An arginine on one of the target's helices stood out at this site: it hydrogen-bonded to the starting binder's backbone while phenylalanines leaned against it. Nearby lay a leucine patch and a valine-bearing loop. The target was a histone acetyltransferase, possibly one domain of it, from unclassified Halobacteriales.

Here is its sequence: MTDRLPVGGVQPSQPYVDATRLRSALSWFDADDPSYDPIPVIRLGEHDAAAARLDEPLDRPVALDGHTRALLAHLAGAETLRVERAEPDPALELDLDLYAECVGWCREAGVTRISDLVGRVVSPETFEREWIEQCHASPLYTGSEE

And here is the starting minibinder, 70 residues long: MSEIFKELKELFVNIEGFEEILKGFNEVDSSKEDFEGMTLEEQIKALIRRLSKFSPDSEFVKEVVEKLEN

In silico complex, binder last:
Amino acid sequence: MTDRLPVGGVQPSQPYVDATRLRSALSWFDADDPSYDPIPVIRLGEHDAAAARLDEPLDRPVALDGHTRALLAHLAGAETLRVERAEPDPALELDLDLYAECVGWCREAGVTRISDLVGRVVSPETFEREWIEQCHASPLYTGSEE
Amino acid sequence: MSEIFKELKELFVNIEGFEEILKGFNEVDSSKEDFEGMTLEEQIKALIRRLSKFSPDSEFVKEVVEKLEN
């Protein structure tokens, strides 16, 4: 269930990290005690409908969440991330199409690994304007508050 | 844990006037087009430079920036 992957082996699903969330996470993050919640990942390329949305094949797991703590682990020098494999369900399958679109946006922005987020730490205002509003504008977005 | 990561953490967590500091994060960091070729230390220095861009002229911030330049 919980596993480890090379940091460079995880595809982000968001091209930004909120600077205030990063500060908050730094206050509790202990690089010497990796007790952070595992990064939820899924092999998006193995799901036919979602994979069909990608311009290029994707053979690496996609991080569904936890980009802030993954970035911190990377900055602290970790070579691997603690991950947990997510399993599809009907609600998650609807989300998989949106995640495929998000991966596409990441690729277009040059974000294919956690380290690509270092220059993409942004203010909460920019995070809302550039990321959250982009997601909400997608026809695939179902109107979730989160 | 590297010494420069400790400095990043101490700066990020303890810097006063963080709301003003956030102005340095209104855009992605365009000063480096390709972070893939950067060492971890260079990546952390890039973040520290963004933190210091709009910081008050404080002794703490000056000390951290000076360590990076040497």

Every structure and verdict here came from prediction rather than measurement. Mutations were always in the binder, and each variant was built on and compared with the baseline, the best design up to that point.

## Variant 1: F5Y, E36S

The binder's Phe5, in helix 1, lay against target Leu26, Phe29, Leu75 and Ala76, while its loop residue Glu36 grazed target Arg113. With F5Y and E36S, predicted association improved, and both were kept. Tyr5 gave up Phe29, but Ser36 hydrogen-bonded to target Ser115 and Asp116. A small hydroxyl plausibly suited that aspartate better than another acid did, although neither mutation was tested alone.

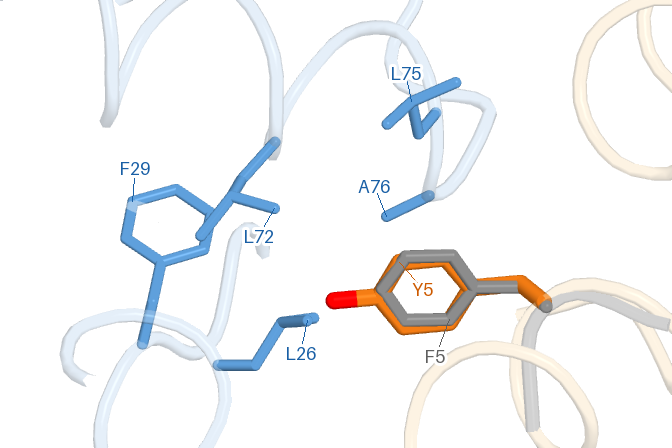
F5Y, with the old side chain gray, the new one orange, and target Leu26, Phe29, Leu75 and Ala76 blue. Only one of the repeated predictions is pictured each time, with dashes for its possible hydrogen bonds; the text counts only contacts that most of the models share.

## Variant 2: I15E, L40V

The backbone of binder Ile15 bonded to target Arg23, and Leu40, in helix 3, touched target His74 and Leu75. For I15E with L40V, the computed call was worse. Val40 kept both partners, but Glu15 lost the bond, and binder Asp29 released target Gly119. Those lost backbone bonds may explain the decline.

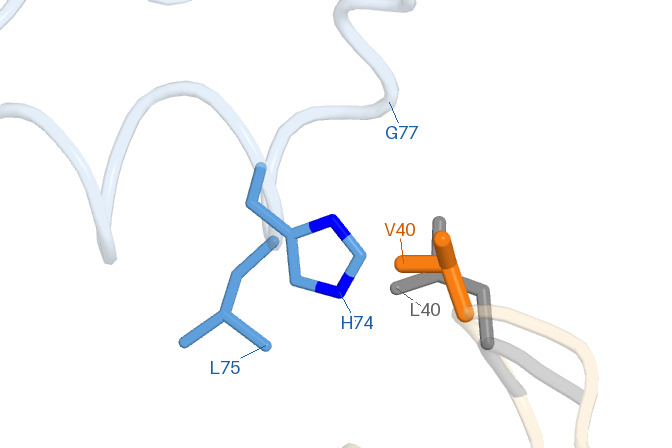
L40V beside target His74 and Leu75.

## Variant 3: K9L, F18H, Q43L

On the binder, Lys9 touched target Leu26, Phe18 met target Thr20 and Arg23, and Gln43 bonded to target His74. Predicted affinity for this variant fell sharply. No reliable pose emerged, so we can only suspect the more polar ring or leucine's inability to replace glutamine's hydrogen bond.

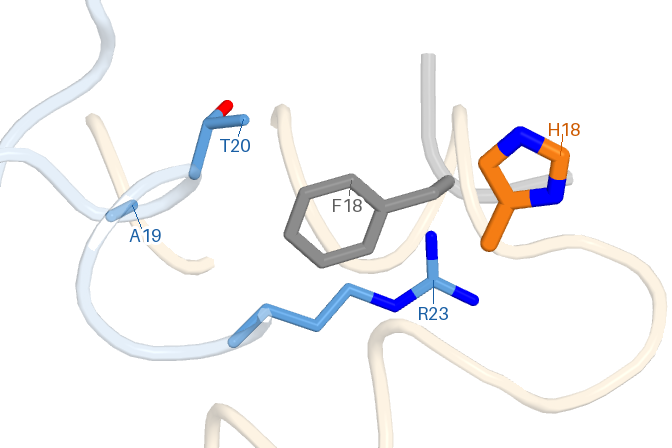
F18H laid onto the baseline pose, near target Ala19, Thr20 and Arg23.

## Variant 4: V28P, F35S

In the binder's long loop, Val28 rested on target Tyr16 and Arg120, and Phe35 on target Val118 and Gly119. Under V28P and F35S, modelled affinity dropped steeply. Pro28 found no steady partner, and Ser35 bonded to the backbone of target Ser115, probably a poor exchange for aromatic packing.

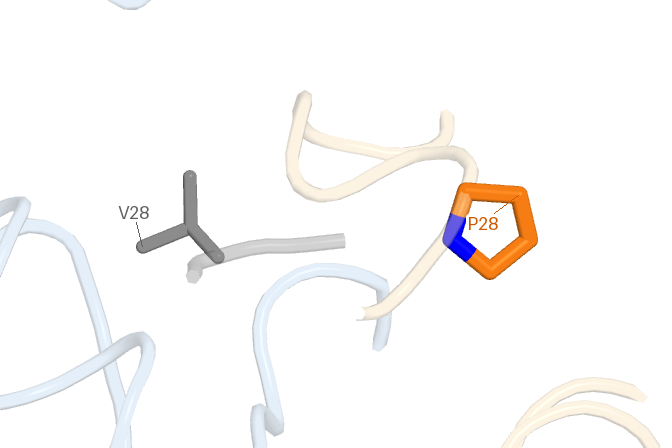
V28P, with the old binder laid onto the new pose.

## Variant 5: F12M, F25Y

Let's talk about F12M and F25Y. Binder Phe12 contacted target Leu22, Arg23 and Leu26, while binder Phe25 nestled against target Ala19 and Val121 through Ser123. The pair badly hurt predicted binding. Met12 kept its partners, but Tyr25 lost its packing and its backbone bond to Ser123, suggesting little room for the hydroxyl.

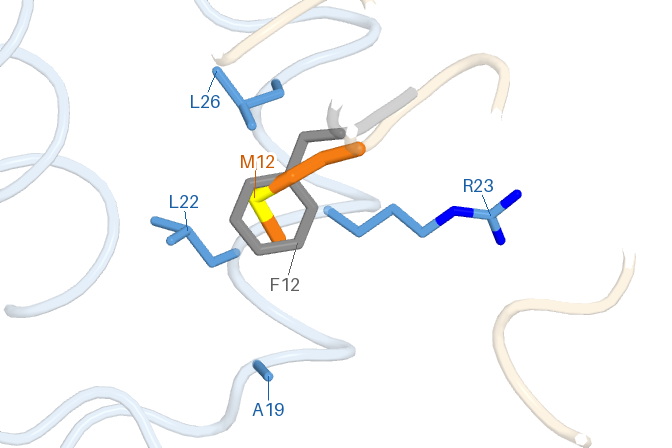
F12M among target Leu22, Arg23 and Leu26.

## Variant 6: E27H, L47Q

Binder Glu27 brushed target Val122, and Leu47, in helix 3, sat on target Leu75, Val118 and Val121. E27H and L47Q greatly weakened predicted binding. The binder could not be placed reliably, perhaps because a polar amide suited that greasy patch poorly.

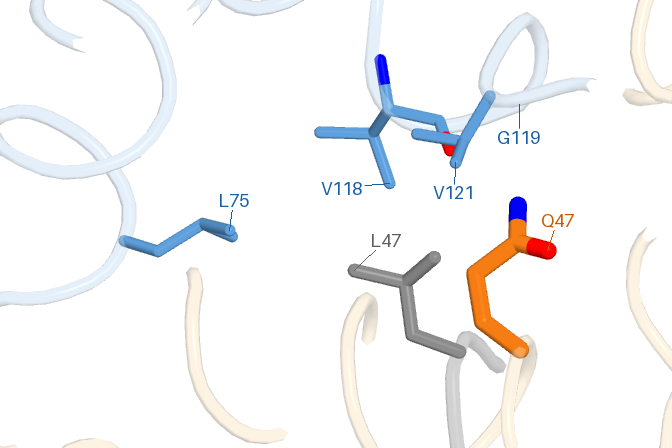
L47Q laid onto the baseline pose, near target Leu75, Val118 and Val121.

## Variant 7: K9F, L22R, L40A

The binder's Lys9 touched target Leu26, its Leu22 target Ser123 and Pro124, and its Leu40 target His74 and Leu75. With all three mutated, modelled association deteriorated severely. There was no dependable pose to inspect, but arginine's charge and length or alanine's reduced packing could have contributed.

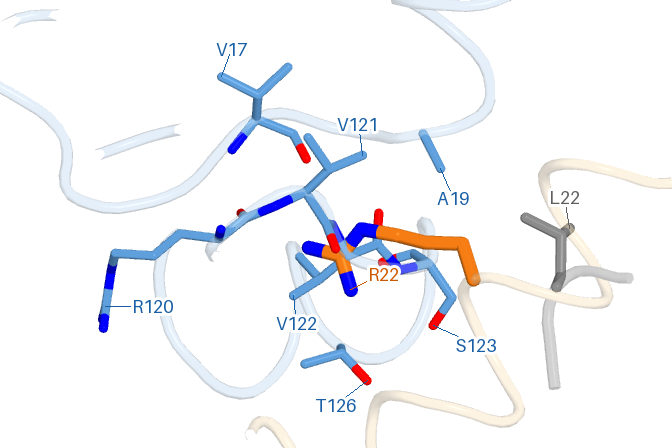
L22R laid onto the baseline pose, near target Ala19, Val121 and Ser123.

## Variant 8: M1Y, F12Y, Q43F

Binder Met1 skimmed target Ala76, Phe12 lay along the target's Arg23 helix, and Gln43 bonded to target His74. The computed call on these aromatic replacements was far worse. The pose was uncertain, though Phe43 could not have kept glutamine's hydrogen bond.

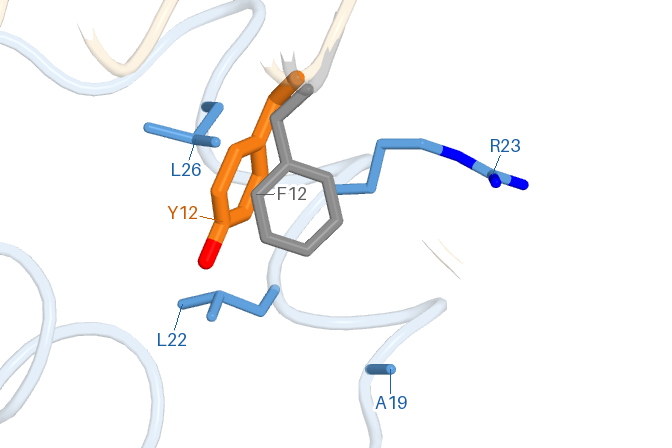
F12Y with target Leu22, Arg23 and Leu26.

## Variant 9: Y5F, L47Y

Binder Tyr5 and Leu47 shared target Leu75, with Leu47 also reaching target Val118 and Val121. Predicted affinity for this variant went far down. The restored Phe5 broadened its contacts, but Tyr47 kept only Val121, which binder Phe25 lost. The larger side chain at 47 may have crowded that patch.

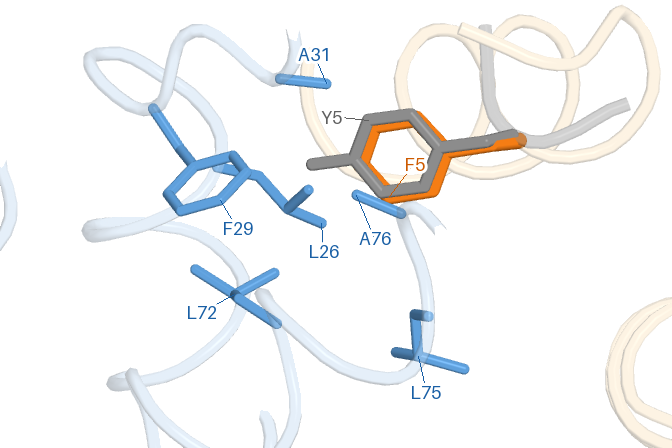
Y5F among target Leu26, Phe29, Ala31 and Leu75.

## Variant 10: N26D, V61I

Binder Asn26 bonded to target Ser123 and Thr126, while Val61, in helix 4, had no steady partner. Under N26D and V61I, expected affinity plunged. The pose shifted, neither new residue held the target, and binder Phe25 lost Ser123. The added charge possibly unsettled this loop pairing.

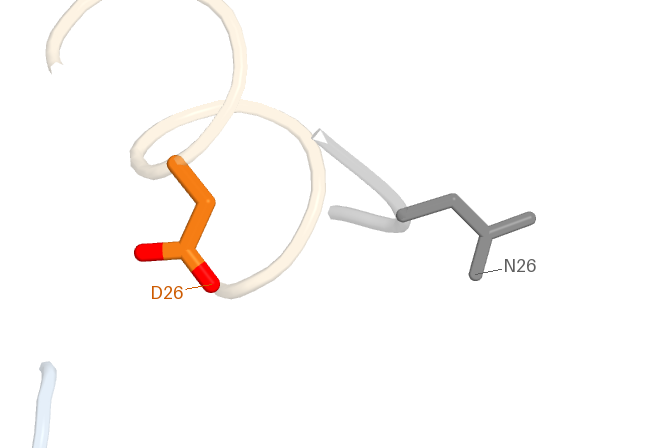
N26D, with the old binder laid onto the new pose.

## Variant 11: L22V, L40V

Now consider L22V and L40V. Binder Leu22, in helix 2, touched target Ser123 and Pro124, and Leu40 touched target His74 and Leu75. Shortening both helped predicted binding, giving a new baseline. Val22 switched to target Ala19, and Val40 retained Leu75. Some contacts with target Arg23 disappeared, so the contacts do not readily explain the gain.

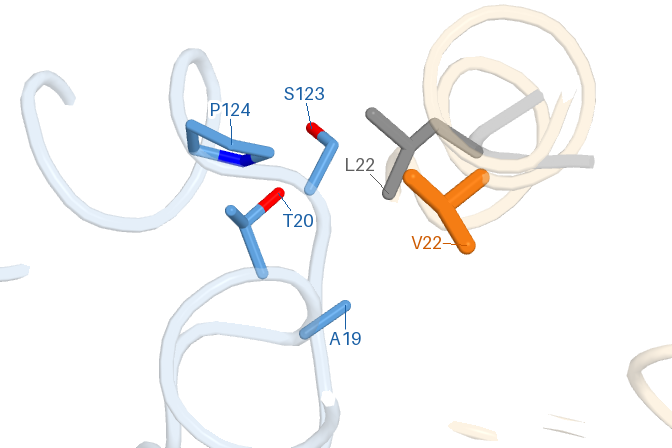
L22V near target Ala19, Ser123 and Pro124.

## Variant 12: K23E, V28P, L68I

Binder Lys23 grazed target Ser123, Val28 rested on target Tyr16 and Arg120, and Leu68 made no lasting contact. Together the mutations strengthened predicted binding and were carried forward. Glu23 and Ile68 stayed peripheral, Pro28 kept valine's partners, and binder Leu8 gained target Leu26. Proline may have stiffened the loop, and its acceptance here points to F35S as the likelier problem in variant 4.

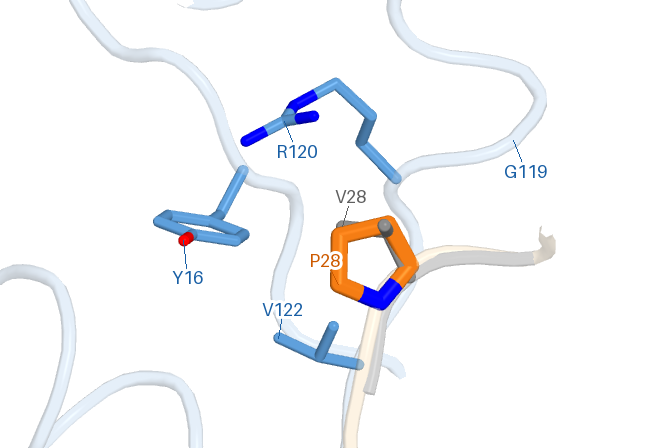
V28P beside target Tyr16 and Arg120.

## Variant 13: I15P, I44L

Binder Ile15 now only brushed target Arg23, and Ile44, in helix 3, leaned on target Leu75. With I15P and I44L, predicted association deteriorated greatly. Both positions kept those contacts, while others rearranged. The cause was unclear, though proline's rigidity or leucine's different branching might have shifted the fold.

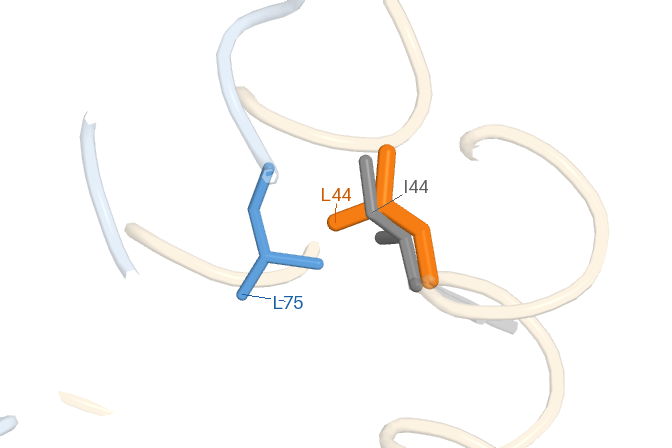
I44L against target Leu75.

## Variant 14: V13L, G37K

Binder Val13 touched target Leu26 and Ser27, and its backbone bonded to target Arg23; Gly37 had no steady partner. The computed call was no real difference, so the baseline stood. Leu13 added packing against Arg23 and Lys37 stayed free, while binder Ser36 lost its bonds to target Ser115, perhaps offsetting any gain.

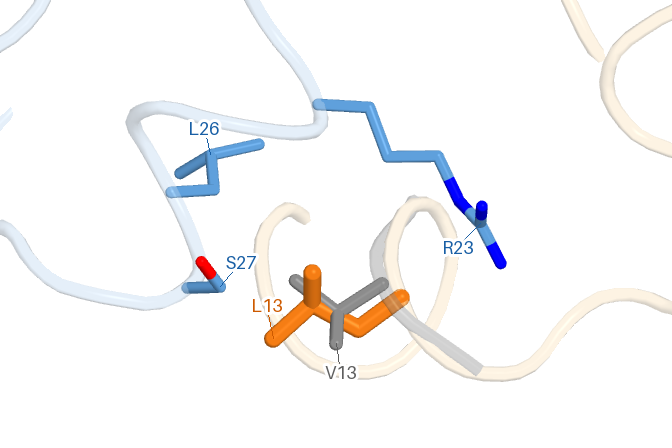
V13L beside target Arg23, Leu26 and Ser27.

## Variant 15: N26S, E27K

Binder Asn26 now bonded only through its backbone, to target Thr126, and Glu27 skimmed target Val122. Predicted affinity for this variant stayed about the same, and it was not kept. Ser26 and Lys27 reproduced those contacts, which apparently depended little on the original side chains.

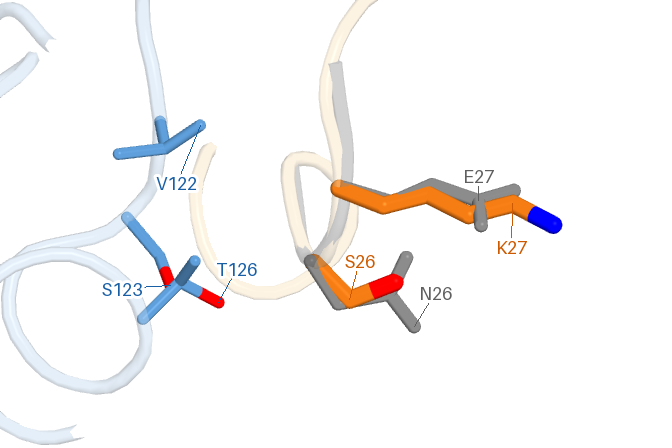
N26S and E27K near target Val122, Ser123 and Thr126.

## Variant 16: V13L, E27K

Binder Val13 sat by target Leu26 and Ser27, and Glu27 at the edge of target Val122. Under V13L and E27K, modelled affinity held roughly steady, leaving the baseline in place. Binder Leu13 and Phe12 gained packing against target Arg23, but contacts with target Leu22 and Leu26 thinned, seemingly an even trade.

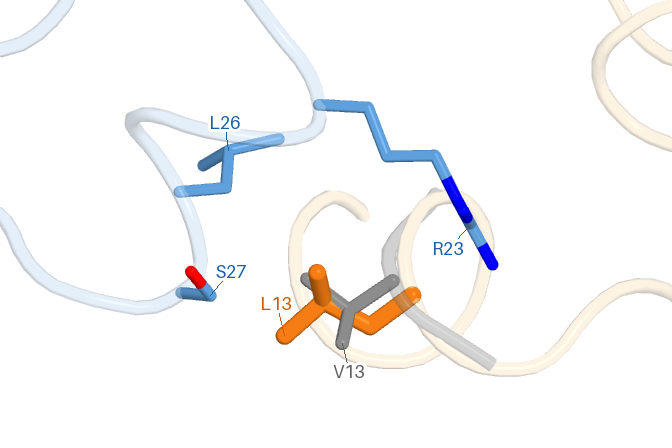
V13L with target Arg23, Leu26 and Ser27.

## Variant 17: V13L, N26S

Let's turn to V13L with N26S. Binder Val13 and Asn26 bonded through their backbones to target Arg23 and Thr126, respectively. Predicted binding hardly changed, and neither mutation was adopted. Both bonds survived, and Leu13's extra packing against Arg23 may have balanced binder Leu8's loss of target Leu26.

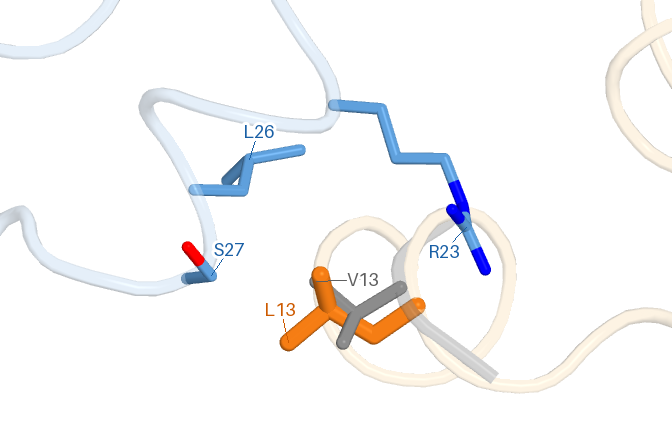
V13L near target Arg23, Leu26 and Ser27.

## The design and its lessons

The best design was variant 12, carrying F5Y, L22V, K23E, V28P, E36S, L40V and L68I. Its interface was confidently predicted and ranked far above the start.

Here is its sequence: MSEIYKELKELFVNIEGFEEIVEGFNEPDSSKEDFSGMTVEEQIKALIRRLSKFSPDSEFVKEVVEKIEN

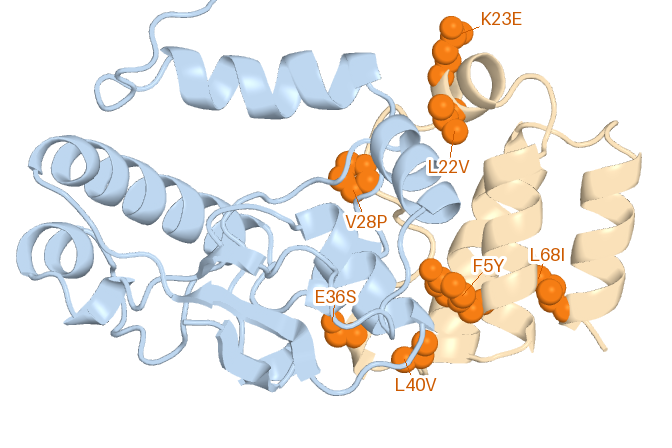
The final complex, with the target pale blue, the binder pale orange and the mutated side chains as orange spheres.

So what did this target want? The predictions favored hydrophobic cover for its Leu26 and Leu75 surface, supplied by binder Tyr5, Phe12, Val13, Val40 and Ile44. Along target Val118 to Ser123, they favored phenylalanines at binder positions 25 and 35 and leucine at 47. Around that packing, they favored neutral hydrogen-bonding groups, with binder Ser36 facing target Ser115 and Asp116 and binder Gln43 facing target His74, along with compact residues at binder positions 22 and 28.

They disfavored variants with tyrosine at 25 or 47, polar replacements at 18, 35 or 47, arginine at 22, aspartate at 26, nonpolar residues at 43, or glutamate or proline at 15. Because mutations always came in groups, each of these preferences remains an inference.